A binder for this site on a carboxymuconolactone decarboxylase family protein from Macrococcus faces a mixed chemical problem. The site's helices present methionines, leucine and aromatic rings among acidic and basic side chains, so oily surface and both kinds of charge must be accommodated together. All structures and rankings here come from computation, and none has been checked by experiment.

Target sequence: MNYNYMQENKELMNFMLKGESLIARSNIDEELSELIKLNISEINGCEYCIKMHIGELRRLNVDEEKISEIRDYNTSELYSEKERITLKFTEGINVIKDFGDYDKIKQLMEYFTEKDIIDLILITNNINSWNRYNIITEKA

Starting minibinder, 77 residues: QDDDDEIDLILDFLSEVVDLAKQGGGNEDFRKLVQDFKKKIPPAMKKVIRPAIYFVAQMIDDNDDNDDVVELLLEFL

In silico complex, binder last:
Amino acid sequence: MNYNYMQENKELMNFMLKGESLIARSNIDEELSELIKLNISEINGCEYCIKMHIGELRRLNVDEEKISEIRDYNTSELYSEKERITLKFTEGINVIKDFGDYDKIKQLMEYFTEKDIIDLILITNNINSWNRYNIITEKA
Amino acid sequence: QDDDDEIDLILDFLSEVVDLAKQGGGNEDFRKLVQDFKKKIPPAMKKVIRPAIYFVAQMIDDNDDNDDVVELLLEFL
Repeated sequence: MNYNYMQENKELMNFMLKGESLIARSNIDEELSELIKLNISEINGCEYCIKMHIGELRRLNVDEEKISEIRDYNTSELYSEKERITLKFTEGINVIKDFGDYDKIKQLMEYFTEKDIIDLILITNNINSWNRYNIITEKA
Repeated sequence: QDDDDEIDLILDFLSEVVDLAKQGGGNEDFRKLVQDFKKKIPPAMKKVIRPAIYFVAQMIDDNDDNDDVVELLLEFL
């Protein structure tokens, strides 16, 4: 596409960056936020976003083996139980029509407040939006 | 309200970075631009800036030099 939304649509960029500001002020750990963003970017196939969130995890001093095992988070010993249940939840709601594991939300509440769970949804929504803008504008 | 003003400062900074890159700016020019910008924003907004910086590479052009600019900016922040 010839439309560069980052340069030409300041209102859209303002809206997206407000979402990032809300994430930054949340109680969700920065490493966990970046793991969610990497996992969803892998699932959606946003090559640029994958590169970005690998870079951010490296800046946070996350082990390269942990980064490389993101798609195997359910079985990797490098992921904590909190990380596994969080990644499973955010991955599950990424295609909301297929989400049916509502009993697992009680397990999240062992680690998170209700507001924290809303912020996990916010992270999921915001990364999906970035992935969509980048994939569509790159391929069209 | 203060959030809106700070986000506008970030967007203005990104425009300045893109202009500097198109003019062929060097490492010292970018370092000064980042230092001046850091004086204007609270530390809490650093997390908001980082996603925006990654998009600078898409705003400049198609070559590998854009990744070098992004890495330089992230280093100075």

Each design mutates the reference, the best binder so far, which is initially the starting sequence. Mutated positions always belong to the binder.

## Design 1: I7E/K47E/F55L/Q58I

In helix 1, Ile7 lies against the target's Asn14, Leu17 and Lys18. In helix 3, Lys47 meets target Ala24 and Glu30, Phe55 meets Met6, Tyr48, Met52 and Trp130, and Gln58 contacts Met6, Tyr48 and Glu138. The design ranks far worse, with no reliable binding mode. Acids beside target Leu17 and Glu30 are plausible liabilities, but no mutation is isolated.

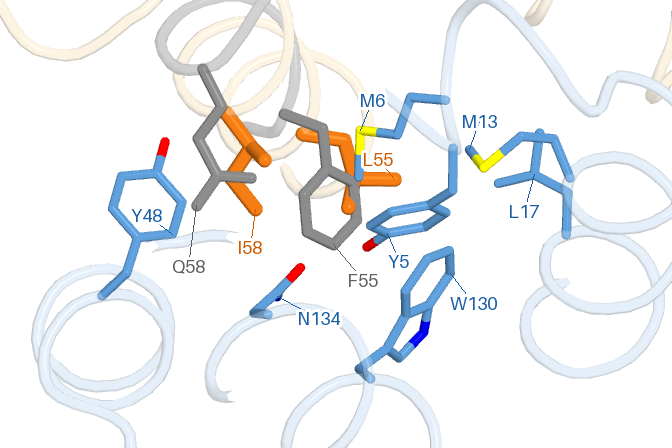
F55L and Q58I near target Met6, Tyr48 and Trp130, with old side chains gray, new ones orange and target residues blue. In every panel, a dashed line is a polar contact in that particular model; the description keeps to bonds found in a majority of the models.

## Design 2: D62P

Asp62 sits in a loop without lasting target contact. The ranking is essentially unchanged. Proline also stays clear of the target, and the loop apparently accepts its rigidity, with small contact shifts elsewhere.

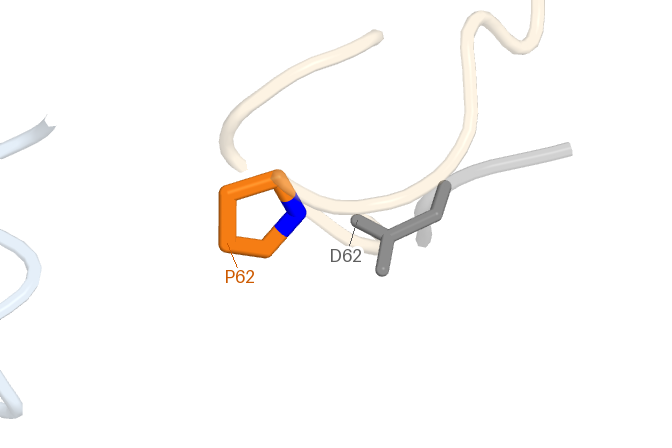
D62P with the old binder overlaid on the new pose and no target residue close enough to draw.

## Design 3: P43E

Pro43, in helix 3, lies off the interface. This design ranks about level with the reference. Glutamate finds no partner either, which probably explains the indifference.

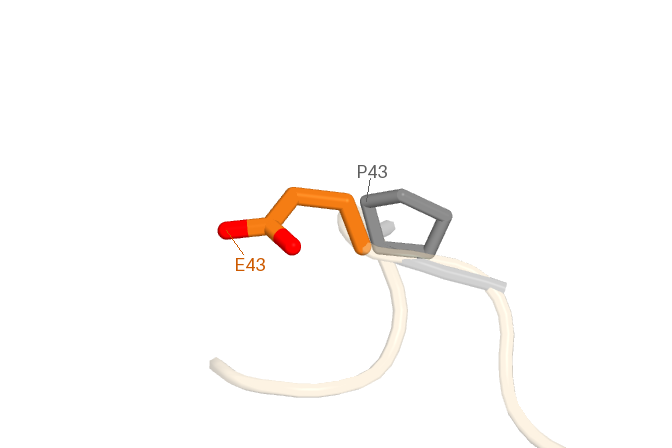
P43E, with no target residue in drawing range.

## Design 4: V48G

Val48 in helix 3 rests on the target's Leu17, Glu20 and Ser21. The mutant is a poorer predicted binder, and its placement becomes uncertain. Glycine likely both uncovers the leucine and loosens the helix.

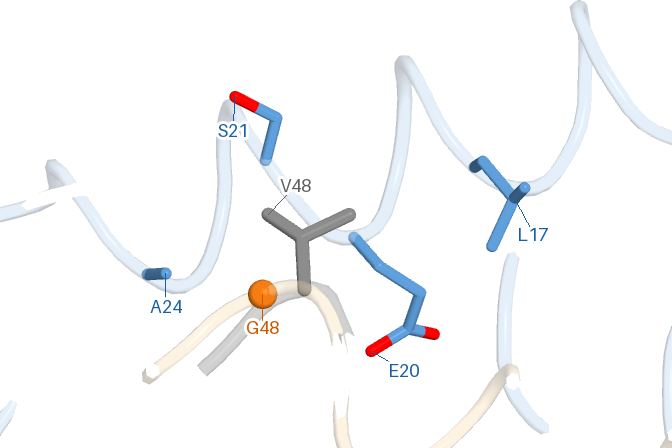
V48G beside target Leu17, Glu20, Ser21 and Ala24.

## Design 5: R50E/Y54R

In helix 3, Arg50 forms a salt bridge with target Glu56, close to the like-charged Arg59. Tyr54 lies against target Tyr48, Met52 and Glu56, hydrogen bonding to Glu56 and the Tyr48 backbone. The pair ranks much lower and cannot be placed with confidence. Charge reversal beside Glu56, loss of the ring, or both may be responsible.

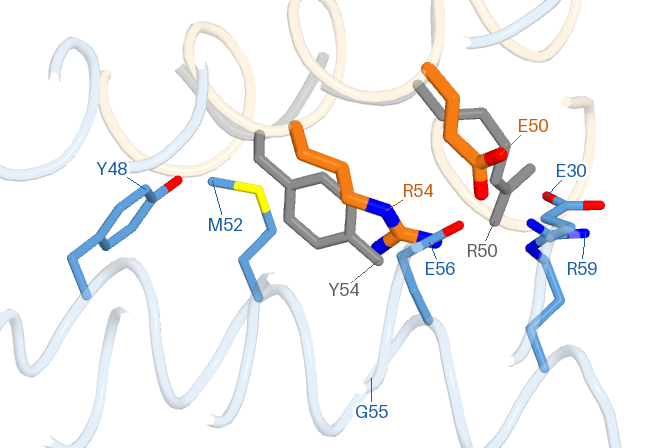
R50E and Y54R overlaid on the reference pose, near target Tyr48, Met52, Glu56 and Arg59.

## Design 6: D3N/K47L

Asp3 in helix 1 hydrogen bonds to target Ser21 and pairs with Arg25, while Lys47 contacts target Ala24 and Glu30. The rank scarcely moves. Asn3 keeps the hydrogen bond without the salt bridge, and Leu47 keeps the lysine's contacts, suggesting that neither charge is essential here.

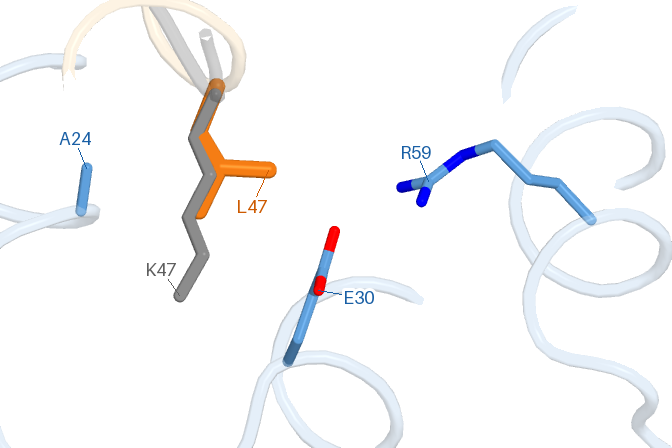
K47L near target Ala24, Glu30 and Arg59.

## Design 7: I7N/F55P

Ile7 covers the target's Leu17, and Phe55 meets its methionines and aromatic rings. The design ranks worse, and no dependable pose emerges. Asparagine makes an oily contact polar and proline probably disrupts helix 3, though their effects cannot be separated.

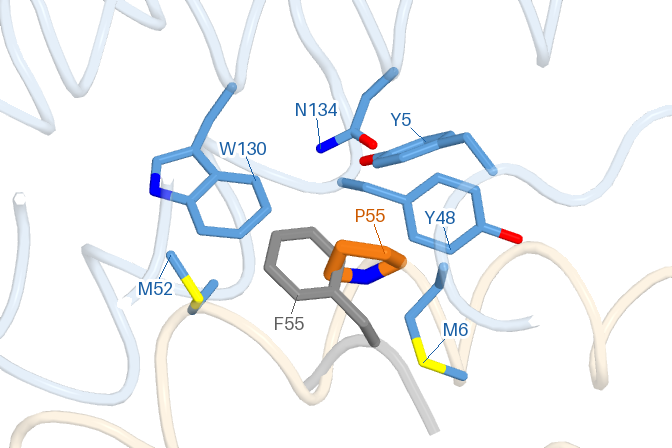
F55P among target Met6, Tyr48, Met52 and Trp130.

## Design 8: G26P/K47R/M59A/D62P

Gly26 and Asp62 are loop residues away from the target. In helix 3, Lys47 touches target Ala24 and Glu30, and Met59 touches Met6 and Gln7. The combination ranks better and becomes the reference, with all four mutations kept.

Arg47 adds a salt bridge to target Glu30 and a hydrogen bond to Ser33, as suits its broad, charged guanidinium group. Ala59 only grazes target Asn4, and the prolines make no contact. Elsewhere, binder Gln58 gains a hydrogen bond to target Asn134, and Phe55 leaves target Met6. Arginine is a plausible contributor, but only D62P has been tried alone, with no clear effect.

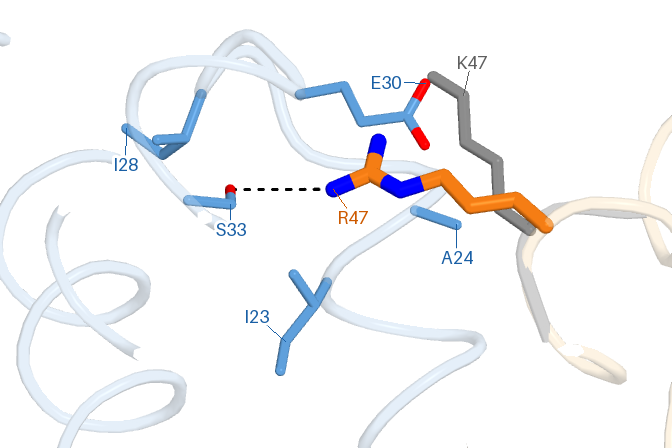
K47R beside target Ala24, Glu30 and Ser33.

## Design 9: D12W/R47I

Asp12 in helix 1 pairs with target Lys10, and Arg47 bonds to target Glu30 and Ser33. The result is a far poorer predicted binder. Trp12 finds no steady partner, and Ile47 merely rests against Glu30. Both salt bridges vanish, although the earlier tolerance of Leu47 cautions against blaming position 47 alone.

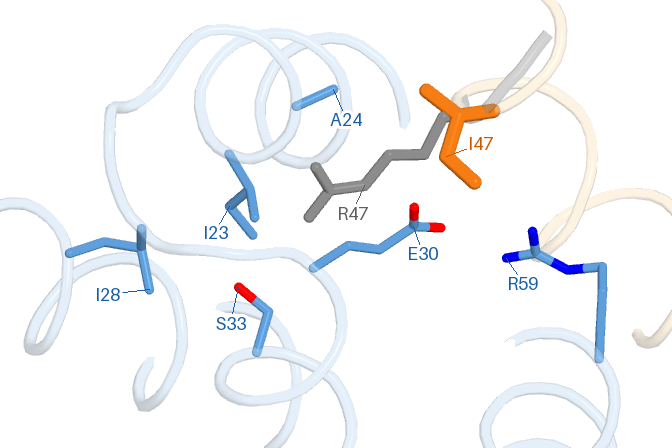
R47I near target Ala24, Glu30 and Ser33.

## Design 10: L14K/S15V

Leu14 and Ser15, in helix 1, both brush the target's Met6. Mutating them ranks far lower. Lys14 hydrogen bonds to the Met6 backbone and Val15 makes no steady contact, while binder Ala52 loses target Leu17 and Gln58 loses target Asn134. A charge replacing leucine may disturb how the binder's helices fit together.

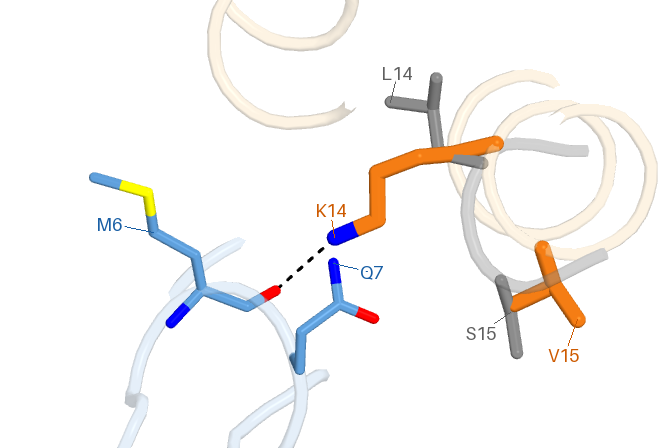
L14K and S15V near target Met6 and Gln7.

## Design 11: S15D

Here only Ser15, with its light touch on target Met6, changes. The design ranks worse, even though Asp15 forms a salt bridge with target Lys10. The contacts do not explain this, though the position may prefer a small, neutral, polar side chain.

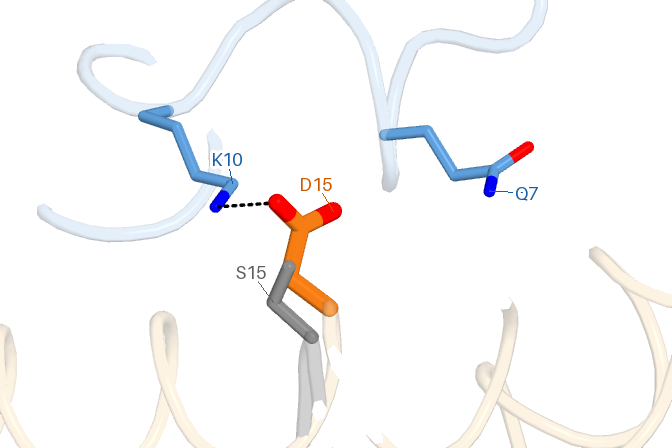
S15D near target Gln7 and Lys10.

## Design 12: F55I

In the reference, Phe55 of helix 3 contacts the target's Trp130 and Asn134. Isoleucine gives a better predicted binder and is carried forward. It keeps Trp130 and reaches target Tyr5, Met6 and Met13. Its branched side chain seems to fit this hydrophobic pocket better than a flat ring does.

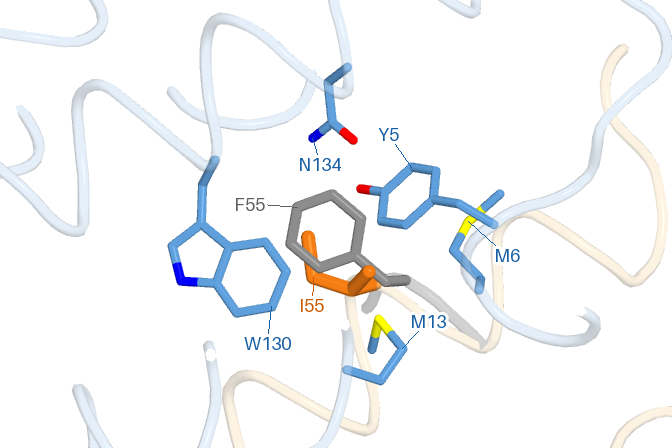
F55I among target Tyr5, Met6, Met13, Trp130 and Asn134.

## Design 13: V18A

Val18 in helix 1 makes only glancing contact with target Gln7. With alanine, the design ranks far worse. Losing that slight contact hardly explains the drop, so valine may instead support the binder's own fold.

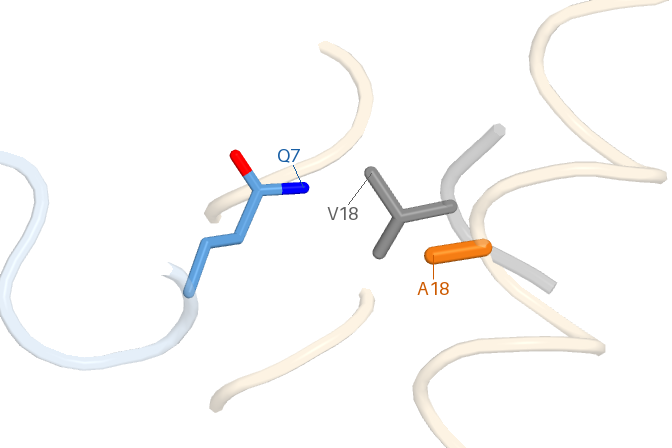
V18A near target Gln7.

## Design 14: D4P/V18I

Asp4 in helix 1 forms a salt bridge with target Lys18, and Val18 skims target Gln7. This pair ranks much lower. Ile18 settles against Gln7, which binder Lys22 also reaches, but Pro4 makes no contact and binder Asp3 loses target Ser21 and Arg25. The start of the helix may shift, although Ile18 could share the blame.

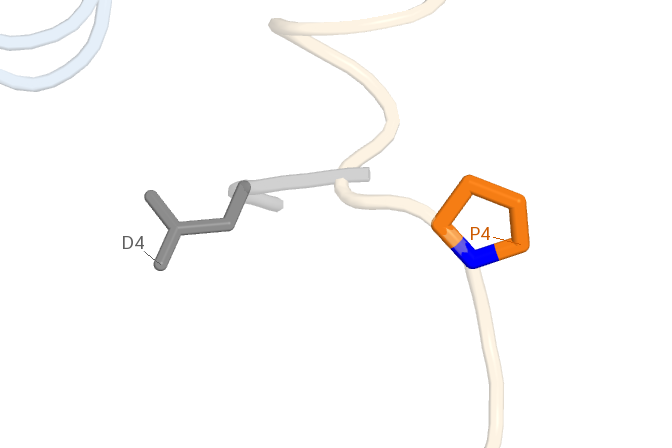
D4P with the old binder overlaid on the new pose and no target residue near enough to show.

## Design 15: Q58H

Gln58 in helix 3 lies against the target's Tyr48. Histidine makes a much poorer predicted binder. It still meets Tyr48, as binder Tyr54 now does, while binder Asp8 loses contact with target Lys10. These small shifts leave the size of the drop unexplained.

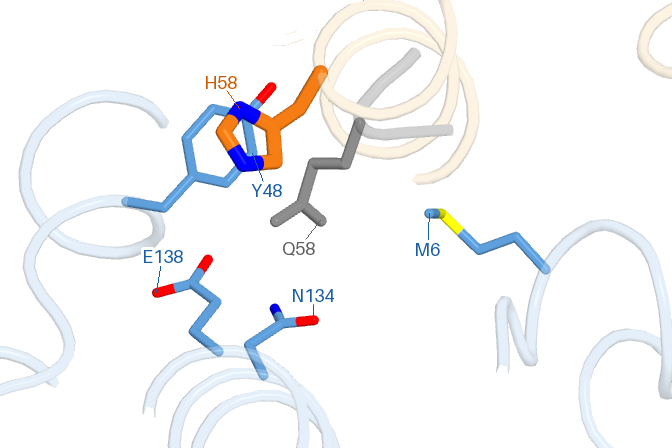
Q58H near target Met6, Tyr48, Asn134 and Glu138.

## Design 16: D3V/V18F/I41V/I55V

Asp3 bonds to target Ser21 and Arg25, Val18 grazes target Gln7, loop residue Ile41 has no target partner, and Ile55 occupies the pocket by target Trp130. The design ranks far worse. Val3 makes only faint contacts, and Phe18 and Val41 make no steady ones. Val55 retains target Met6 and Trp130 but loses Tyr5 and Met13, and binder Asp65 loses its salt bridge to target Lys51. An underfilled pocket or crowding at position 18 could be the cause.

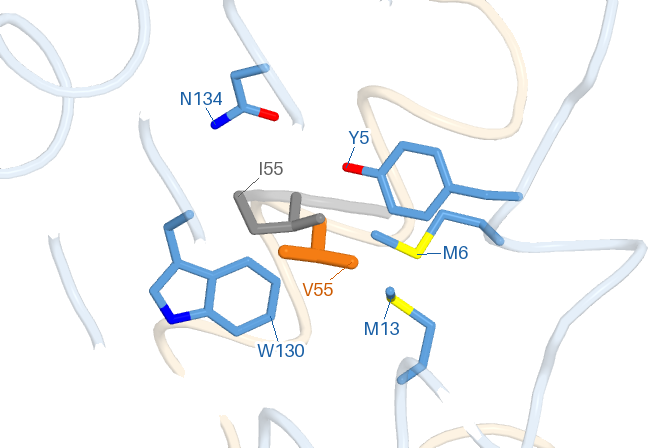
I55V among target Tyr5, Met6, Met13 and Trp130.

## Design 17: V18I/R50F/P51I/D67A

Val18 is near target Gln7, Arg50 pairs with target Glu56, Pro51 in helix 3 touches target Glu20, and Asp67 in helix 4 pairs with target Lys51. Together the mutations rank far lower. Phe50 contacts only target Arg59, Ile51 keeps Glu20, and Ile18 and Ala67 have no partners. The salt bridges to Glu56 and Lys51 disappear, including the one from binder Asp65, which probably contributes.

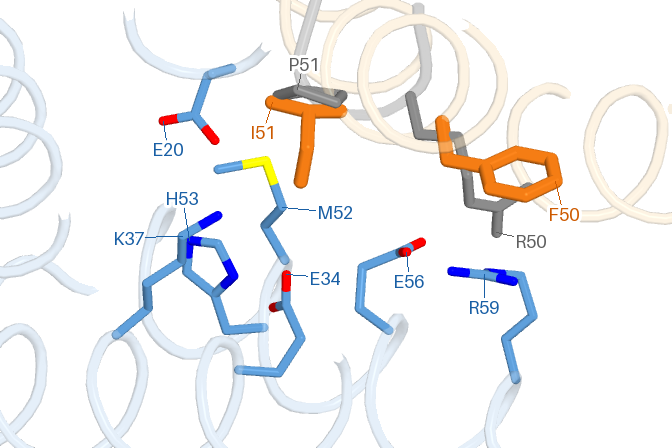
R50F and P51I near target Glu20, Glu56 and Arg59.

## Design 18: D3V/E75G

Asp3 bonds to the target's Ser21 and Arg25, whereas Glu75 in helix 4 is off the interface. The design ranks higher and becomes the reference. Val3 only brushes target Lys18, Ser21 and Arg25, and Gly75 touches nothing on the target. The contacts do not account for the gain, and neither mutation can be credited alone.

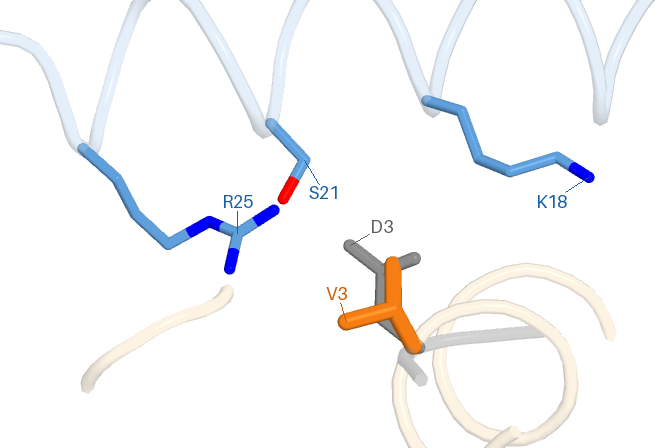
D3V near target Lys18, Ser21 and Arg25.

## What the predictions favor

The best design overall carries D3V/G26P/K47R/F55I/M59A/D62P/E75G. It ranks far better than the start and has a confidently predicted interface.

Final sequence: QDVDDEIDLILDFLSEVVDLAKQGGPNEDFRKLVQDFKKKIPPAMKRVIRPAIYIVAQAIDPNDDNDDVVELLLGFL

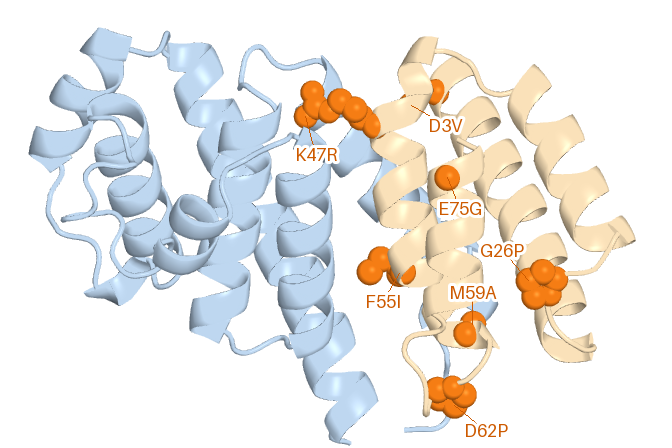
The final complex, with the target pale blue, the binder pale orange and side chains that differ from the start as orange spheres.

The predictions favor a hydrophobic center built from helices 1 and 3. Binder Ile7, Leu11, Val48 and Ala52 cover target Leu17, and Tyr54 lies across target Met52 while bonding to Glu56. At position 55, isoleucine outranks phenylalanine in the pocket formed by target Tyr5, Met13 and Trp130.

Around this center, the favored design matches charges. Binder Asp4 and Asp12 meet target Lys18 and Lys10, Asp65 and Asp67 meet target Lys51, and Arg47 and Arg50 meet target Glu30 and Glu56. These pairs are tested only in combined mutations, so their individual worth is uncertain. Not every salt bridge helps: the one from binder Asp3 is dispensable, and adding one at position 15 lowers the rank.

The predictions argue against glycine at binder position 48, aspartate at 15, histidine at 58 and, less directly, polar residues at 7 or proline at 55. They also favor keeping Val18 despite its minimal target contact, since every design that replaces it ranks far worse.